Scientist: How does a binder grip an exposed strand edge when the surface around it mixes greasy side chains with acidic ones? That is the problem posed by coenzyme PQQ synthesis protein D (PqqD) from Cyanophyceae.

The target is: MTLQIALNQKVSLSANVLTQDLAGESVLLNLQSEEYFSQNEVGTKIFFVLTESDSIQTAYDTLLKEYEVEPEKLKQDLLKFIDKLVKAGLVEITGS

The starting minibinder, 87 residues long, is: SNSNEYDPENPLIEHSFKGAGRSMYFIFERMLRKKMGDTVIISLSEDENGRYTISITAPKKYSADVEALAAFGKIIDPELTINLKFQ

A model of the two together, with the target as the first chain:
């Protein structure tokens, strides 16, 4: 089941998640689920732009400026990534 | 710095096991190698009980980065032994 995500919503780091980054990559620990994750450079960049942006739309606009990618491809990849982050308990969607 | 290149292959990889240091070793090795190049030495060993030890020798100037990563690893797996040497 795919989450319904609106571009005016905000993505925030979940309270029970620890992160550590080095050299543009990162590891994340969900303290509640006792699962951990790694992110490559692209994943790390998208993750921080998402969590630092006021909305998904703003994050998308930022990433579209920074990467050479088809707009529709970026949008689908971004929404898919957010869905994975939420299901992993790493982020929460708020607002609207 | 090739930050405008978009490569979305596997941006998030789940690691959901306890007591195993193998995936953590590869994650640490990649991150440390990207930061420090050939100045870091990292190895993985396993004892007769299946317990892992990660050993890291790194330049003293990177001690904070290495210590932070090692502390994170101990939170994930308290049974993992991580030996650090700075020179």
């Amino acid at each position: 089941m795919t989450l319904q995500i609106a571009l005016n919503q905000k993505v925030s780091l979940s309270a029970n998640v620890l992160t550590q980054d080095l050299a543009g990559e990162s590891v994340l620990l969900n303290l509640q689920s006792e699962e951990y994750f790694s992110q490559n450079e692209v994943g790390t960049k998208i993750f921080f732009v998402l969590t630092e942006s006021d909305s998904i739309q703003t994050a998308y606009d930022t990433l579209l400026k920074e990467y050479e990618v088809e707009p529709e491809k970026l949008k689908q990849d971004l929404l898919k990534f957010i869905d994975k982050l939420v299901k992993a308990g790493l982020v929460e969607i708020t607002g609207s | 710095s090739n930050s405008n290149e978009y490569d979305p292959e596997n941006p998030l990889i789940e690691h959901s096991f306890k007591g195993a240091g193998r995936s953590m070793y590869f994650i640490f090795e990649r991150m440390l190698r990207k930061k420090m190049g050939d100045t870091v030495i990292i190895s993985l060993s396993e004892d007769e009980n299946g317990r892992y030890t990660i050993s890291i020798t790194a330049p003293k100037k990177y001690s904070a980065d290495v210590e932070a990563l090692a502390a994170f690893g101990k939170i994930i797996d308290p049974e993992l032994t991580i030996n650090l040497k700075f020179q």

Colleague: It pairs a strand with that edge and lays two helices alongside. All structures and effects here are computed predictions, with no binding measured. Each round builds on the best design so far, and only improvements carry forward.

Scientist: Is the S3I, M31N variant better, worse, or the same as the start?

Colleague: Far worse, by prediction. Binder Ser3 has no stable contact, but Met31, on the first helix, lies against target Asp21, Leu22 and Glu25. The variant cannot be placed reliably, perhaps because short, polar asparagine cannot replace that packing.

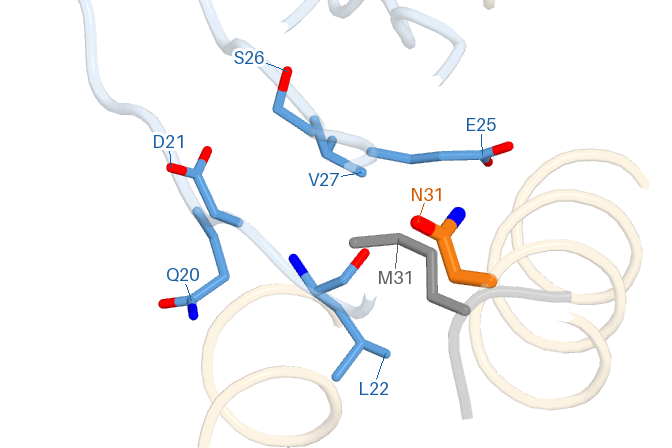
M31N is shown near target Asp21, Leu22 and Glu25, with the old side chain gray, the new orange and target residues blue. These views use one predicted model apiece and draw its polar contacts as dashes; the text goes by what most predictions agree on, which may be fewer bonds.

Scientist: Is Y6Q with I75L an upgrade or a downgrade?

Colleague: Neither; a predicted sideways move. Binder loop residue Tyr6 touches target Val42, Tyr67, Val69 and Leu74 and hydrogen-bonds to Asp77, whereas glutamine finds no lasting partner. Binder Leu75 only grazes target Leu18 and Leu29, where isoleucine rests. Those contacts seem dispensable.

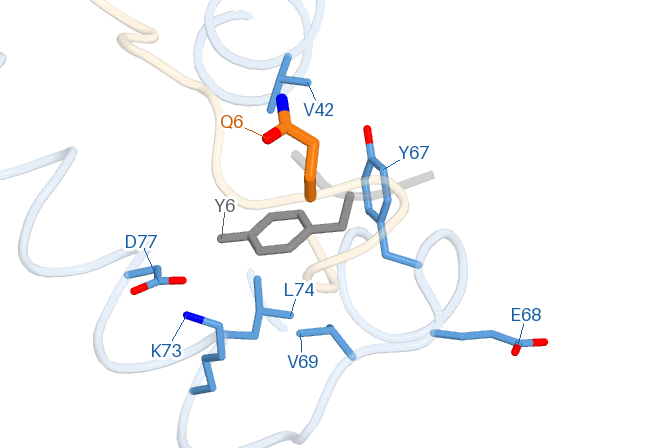
Y6Q is shown near target Val42, Tyr67 and Asp77.

Scientist: Consider H15E with I76R. Does it raise, lower, or preserve binding?

Colleague: It lowers predicted binding. On the binder's strand, Glu15 loses histidine's backbone pairing with target Tyr36 and hydrogen bond to Ser38. Binder Arg76 trades contact with target Tyr36 for a salt bridge to Glu34, apparently too little compensation.

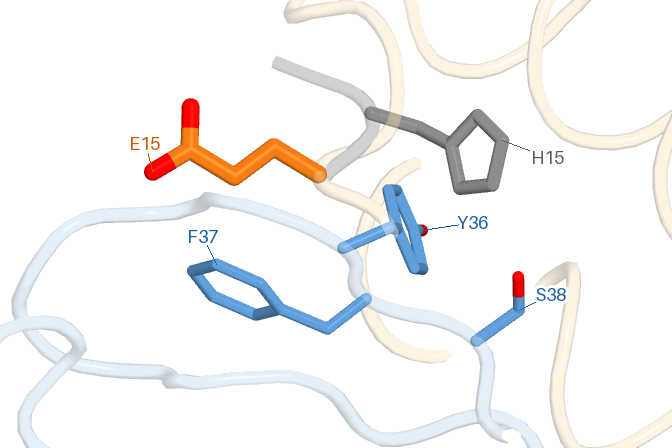
H15E is shown beside target Tyr36, Phe37 and Ser38.

Scientist: Would F17W with D65K make it bind any differently?

Colleague: Yes, more weakly in the model. Binder Phe17 skims target Tyr36, while tryptophan reaches Leu29, Glu34 and Glu35. Binder Lys65, on the second helix, keeps target Leu22 and adds a hydrogen bond to Asp21's backbone. These gains don't explain the decline.

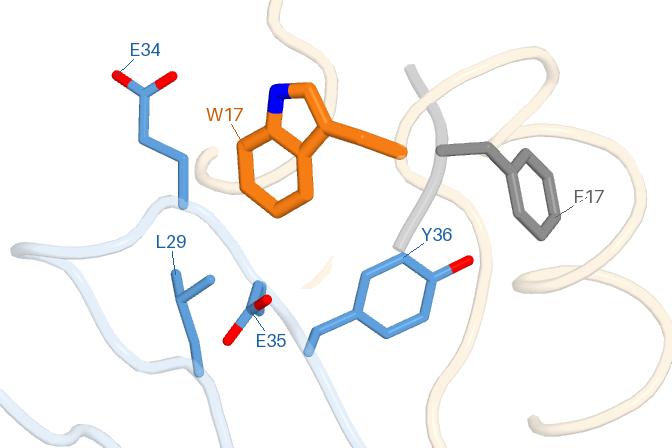
F17W is shown near target Leu29, Glu34, Glu35 and Tyr36.

Scientist: What is the impact of M31E with I76L?

Colleague: Predicted binding strength falls sharply, with no dependable placement. Glutamate at binder position 31 would face target Asp21 and Glu25, so repulsion is plausible. Changing binder Ile76, which contacts target Leu29 and Tyr36, may contribute.

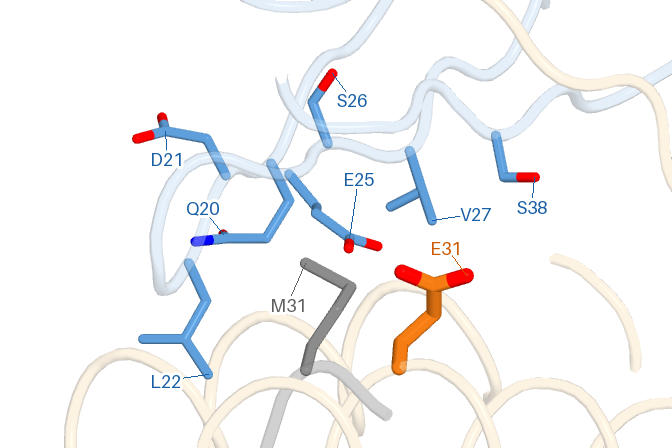
M31E is laid onto the earlier design's pose near target Asp21, Leu22 and Glu25.

Scientist: Is S16L with F17V better, worse, or the same?

Colleague: About the same, as computed. Both binder positions go from glancing contacts to backbone hydrogen bonds with target Tyr36, and the leucine also touches Phe37. Losses nearby, including binder Leu12 against target Phe37, may offset that.

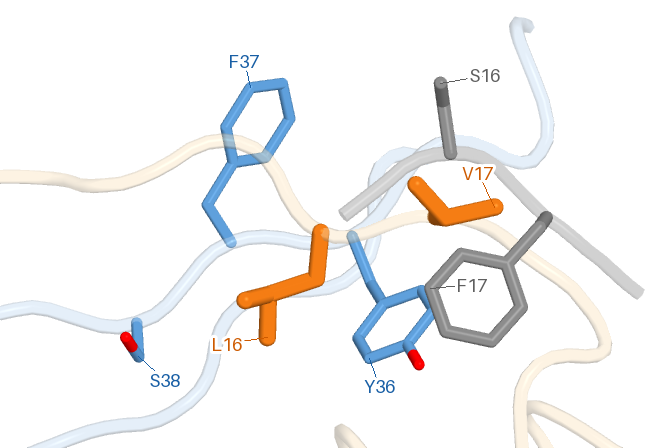
S16L and F17V are shown by target Tyr36 and Phe37, with the old binder laid onto the new pose.

Scientist: Is P11A with M24L an upgrade or a downgrade?

Colleague: A predicted upgrade. In the binder's loop, Ala11 keeps proline's contact with target Phe81. On its first helix, Leu24 settles against target Tyr36, which methionine only brushes. Covering that aromatic ring may help, though neither swap is tested alone. Both carry forward in the best design so far.

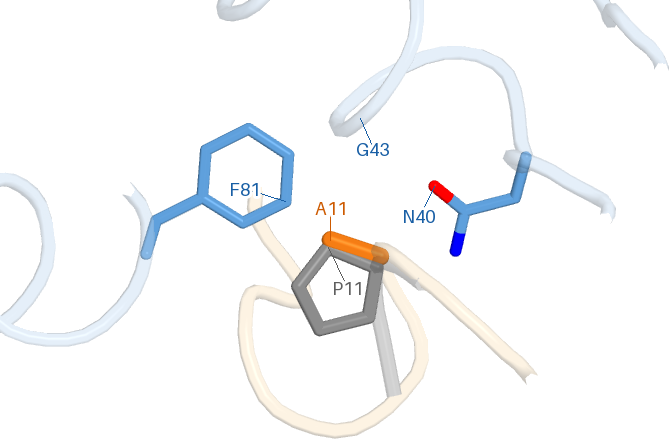
P11A is shown near target Asn40, Gly43 and Phe81.

Scientist: Does N4L with A68G raise, lower, or preserve binding?

Colleague: It lowers modelled binding. Binder Asn4 hydrogen-bonds to target Glu41; leucine's side chain cannot, and merely grazes Glu66 and Tyr67. Binder position 68 hardly meets target Gln20 either way, though glycine may loosen the helix.

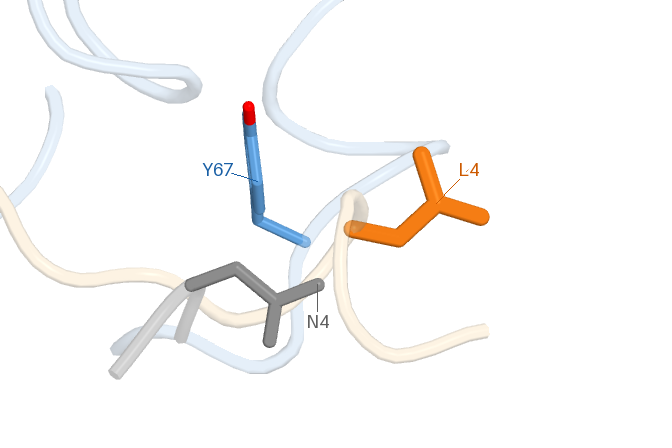
N4L is shown near target Tyr67, with the old binder laid onto the new pose.

Scientist: Would Y6F with D65Y bind any differently?

Colleague: Yes, far more weakly, by prediction. Lacking the hydroxyl, binder Phe6 loses the hydrogen bond to target Asp77 and shifts toward Ile46 and Phe81. Binder Tyr65 still touches target Leu22. Since Y6Q is tolerated, suspicion falls on replacing binder Asp65, but the contacts don't settle it.

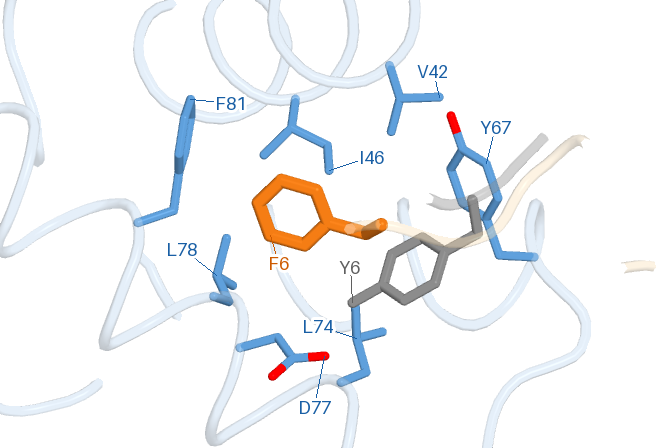
Y6F is shown among target Val42, Ile46, Asp77 and Phe81.

Scientist: What does K34Y with F72L do to binding strength?

Colleague: It is expected to decrease. Binder Lys34 forms salt bridges with target Glu25 and Glu41, which neutral tyrosine forfeits. On the binder's second helix, Leu72 covers less than phenylalanine, losing target Thr19 and Leu28. Either loss could matter.

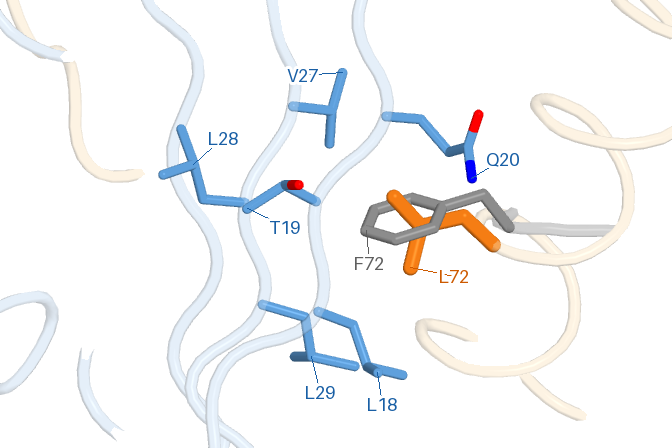
F72L is shown against target Leu18, Thr19, Val27 and Leu28.

Scientist: Is A20Y with K34Y better, worse, or the same?

Colleague: Far worse in the model. Binder Tyr20 keeps alanine's contact with target Tyr36 and hydrogen-bonds to Glu34's backbone, but binder Phe17 loses packing there, suggesting crowding. Binder Tyr34 offers a hydrogen bond to target Glu41 in place of the salt bridges.

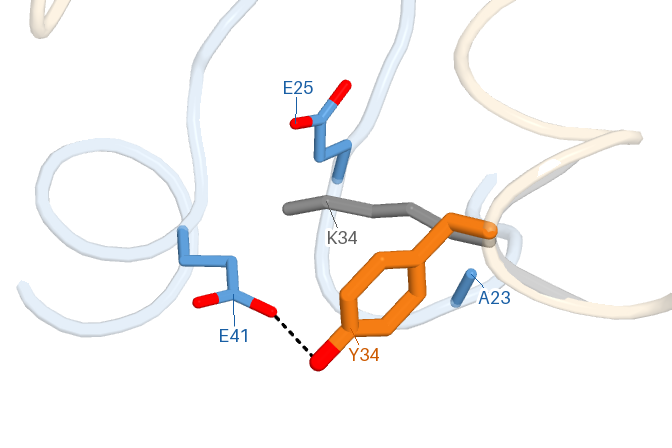
K34Y is shown near target Ala23, Glu25 and Glu41.

Scientist: Is N10Q with S16F an upgrade or a downgrade?

Colleague: Neither, as predicted. Before and after, binder positions 10 and 16 use their backbones to bond to target Asn40 and Tyr36, respectively, which may explain the tolerance. The new ring's packing against Tyr36 brings no evident net gain.

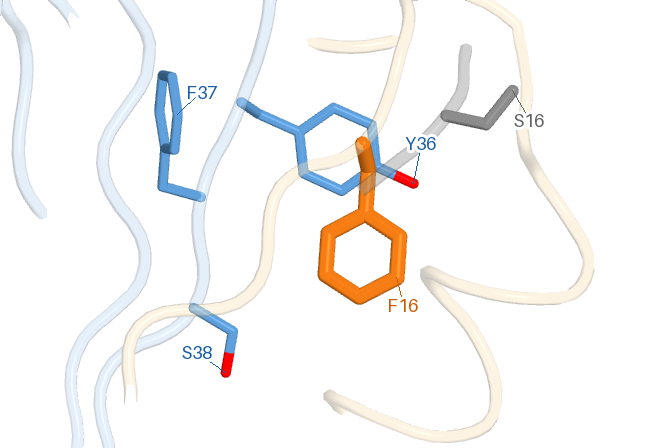
S16F is shown beside target Tyr36, Phe37 and Ser38.

Scientist: Consider N4H with M31A. Is binding raised, lowered, or preserved?

Colleague: Greatly lowered, by prediction. Binder His4 loses the hydrogen bond to target Glu41. Binder Ala31 retains target Leu22 but misses Asp21, Glu25 and Ser26, and binder Lys34's bridge to target Glu25 disappears. Alanine is probably too short.

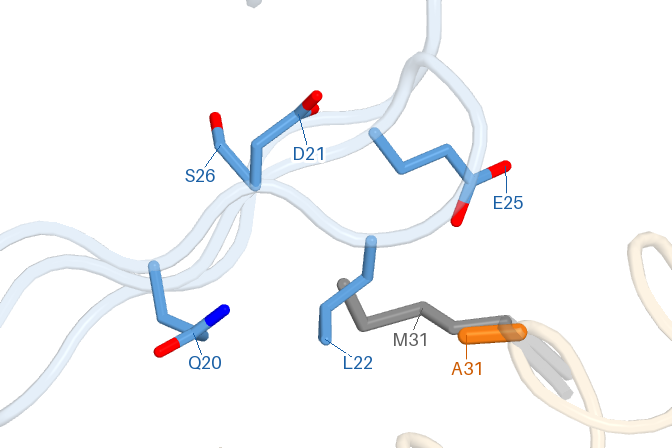
M31A is shown near target Asp21, Leu22, Glu25 and Ser26.

Scientist: Would I13Q with M31I bind any differently?

Colleague: Yes, more weakly, as modelled. Binder position 13 keeps its backbone pairing with target Ser38. Binder Ile31 holds target Leu22 and Glu25 but loses Asp21 and Ser26, suggesting that hydrophobicity without methionine's flexible reach is insufficient.

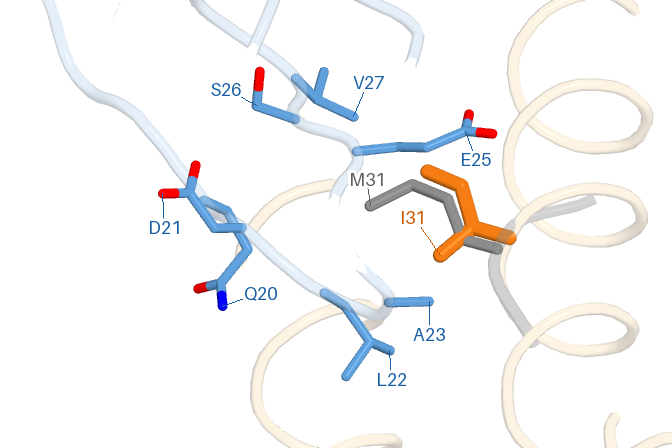
M31I is shown near target Asp21, Leu22, Glu25 and Ser26.

Scientist: What is the impact of N4K with L24F?

Colleague: Computed binding strength decreases. Binder Lys4 leaves target Glu41 for Tyr67 and sits near Lys45, another positive charge. Binder Phe24 makes a backbone hydrogen bond to target Tyr36 but loses leucine's packing. Repulsion or poorer fit could be responsible.

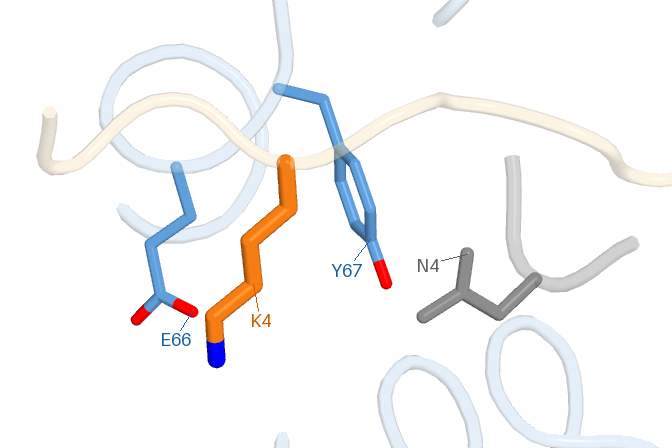
N4K is shown near target Glu66 and Tyr67, with the old binder laid onto the new pose.

Scientist: Is E9D with F17R better, worse, or the same?

Colleague: Far better, by prediction. Binder Glu9 scarcely meets target Lys80, whereas aspartate forms a salt bridge with it, despite target Asp77 nearby. Binder Arg17 keeps phenylalanine's packing against target Leu29, Glu34, Glu35 and Tyr36, hydrogen-bonds to Ser33's backbone and pairs backbones with Glu34. Arginine's long stem and polar tip plausibly suit this mixed surface, though the credit cannot be divided. Both loop swaps carry forward.

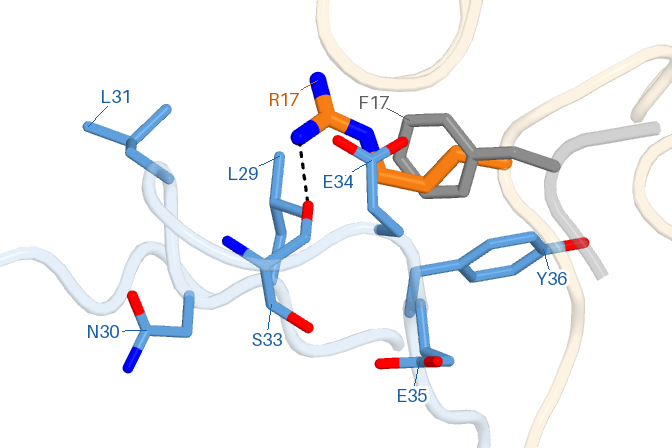
F17R is shown near target Leu29, Ser33, Glu34 and Tyr36.

Scientist: Is I13K with A20Y an upgrade or a downgrade?

Colleague: A large predicted downgrade. Binder Lys13 preserves backbone pairing with target Ser38. Binder Tyr20 presses on target Tyr36, which alanine now only skims, while binder Arg17 loses target Leu29 and Ser33 and forms a salt bridge with Glu34. Again, tyrosine may crowd the neighbouring loop.

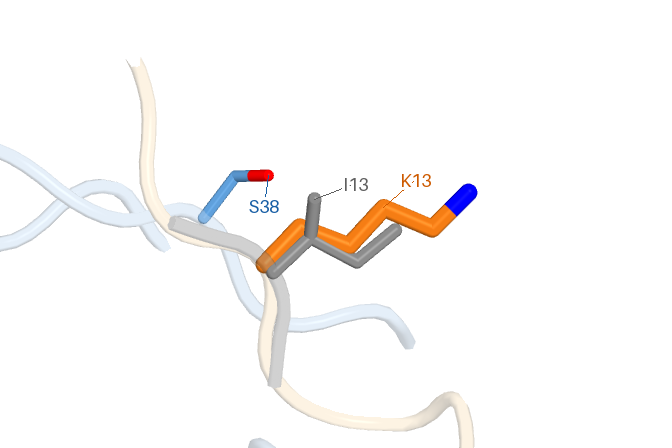
I13K is shown beside target Ser38.

Scientist: Which design ranks best overall?

Colleague: The one carrying E9D, P11A, F17R and M24L. It is predicted to bind far better than the start, with a confidently modelled interface.

Its sequence is: SNSNEYDPDNALIEHSRKGAGRSLYFIFERMLRKKMGDTVIISLSEDENGRYTISITAPKKYSADVEALAAFGKIIDPELTINLKFQ

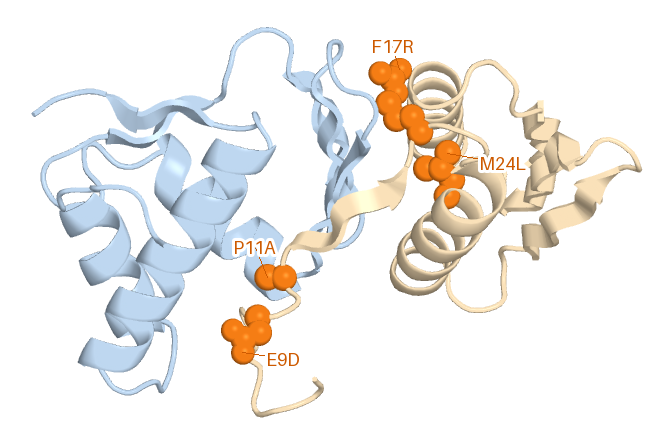
The final complex shows the target in pale blue and the binder in pale orange, with side chains differing from the start as orange spheres.

Scientist: So what does this target want from a binder?

Colleague: The predictions favor a binder strand pairing through Ile13 and His15 with target Ser38 and Tyr36. Around it, they favor hydrophobic binder residues: Leu12 against target Phe37, Leu24 against target Tyr36, and broad Phe72 across target Leu18, Val27 and Leu29. Long, flexible binder Met31 suits target Leu22. For polar contacts, they favor binder Lys34 by target Glu25 and Glu41, binder Asp9 by target Lys80, and binder Arg17 reaching the target's backbone.

Because the swaps come in pairs, individual preferences remain inferences. On the binder, the predictions favor keeping Asn4 and Asp65, and avoiding tyrosine at 20, loss of the positive charge at 34, and short, branched or acidic side chains at 31.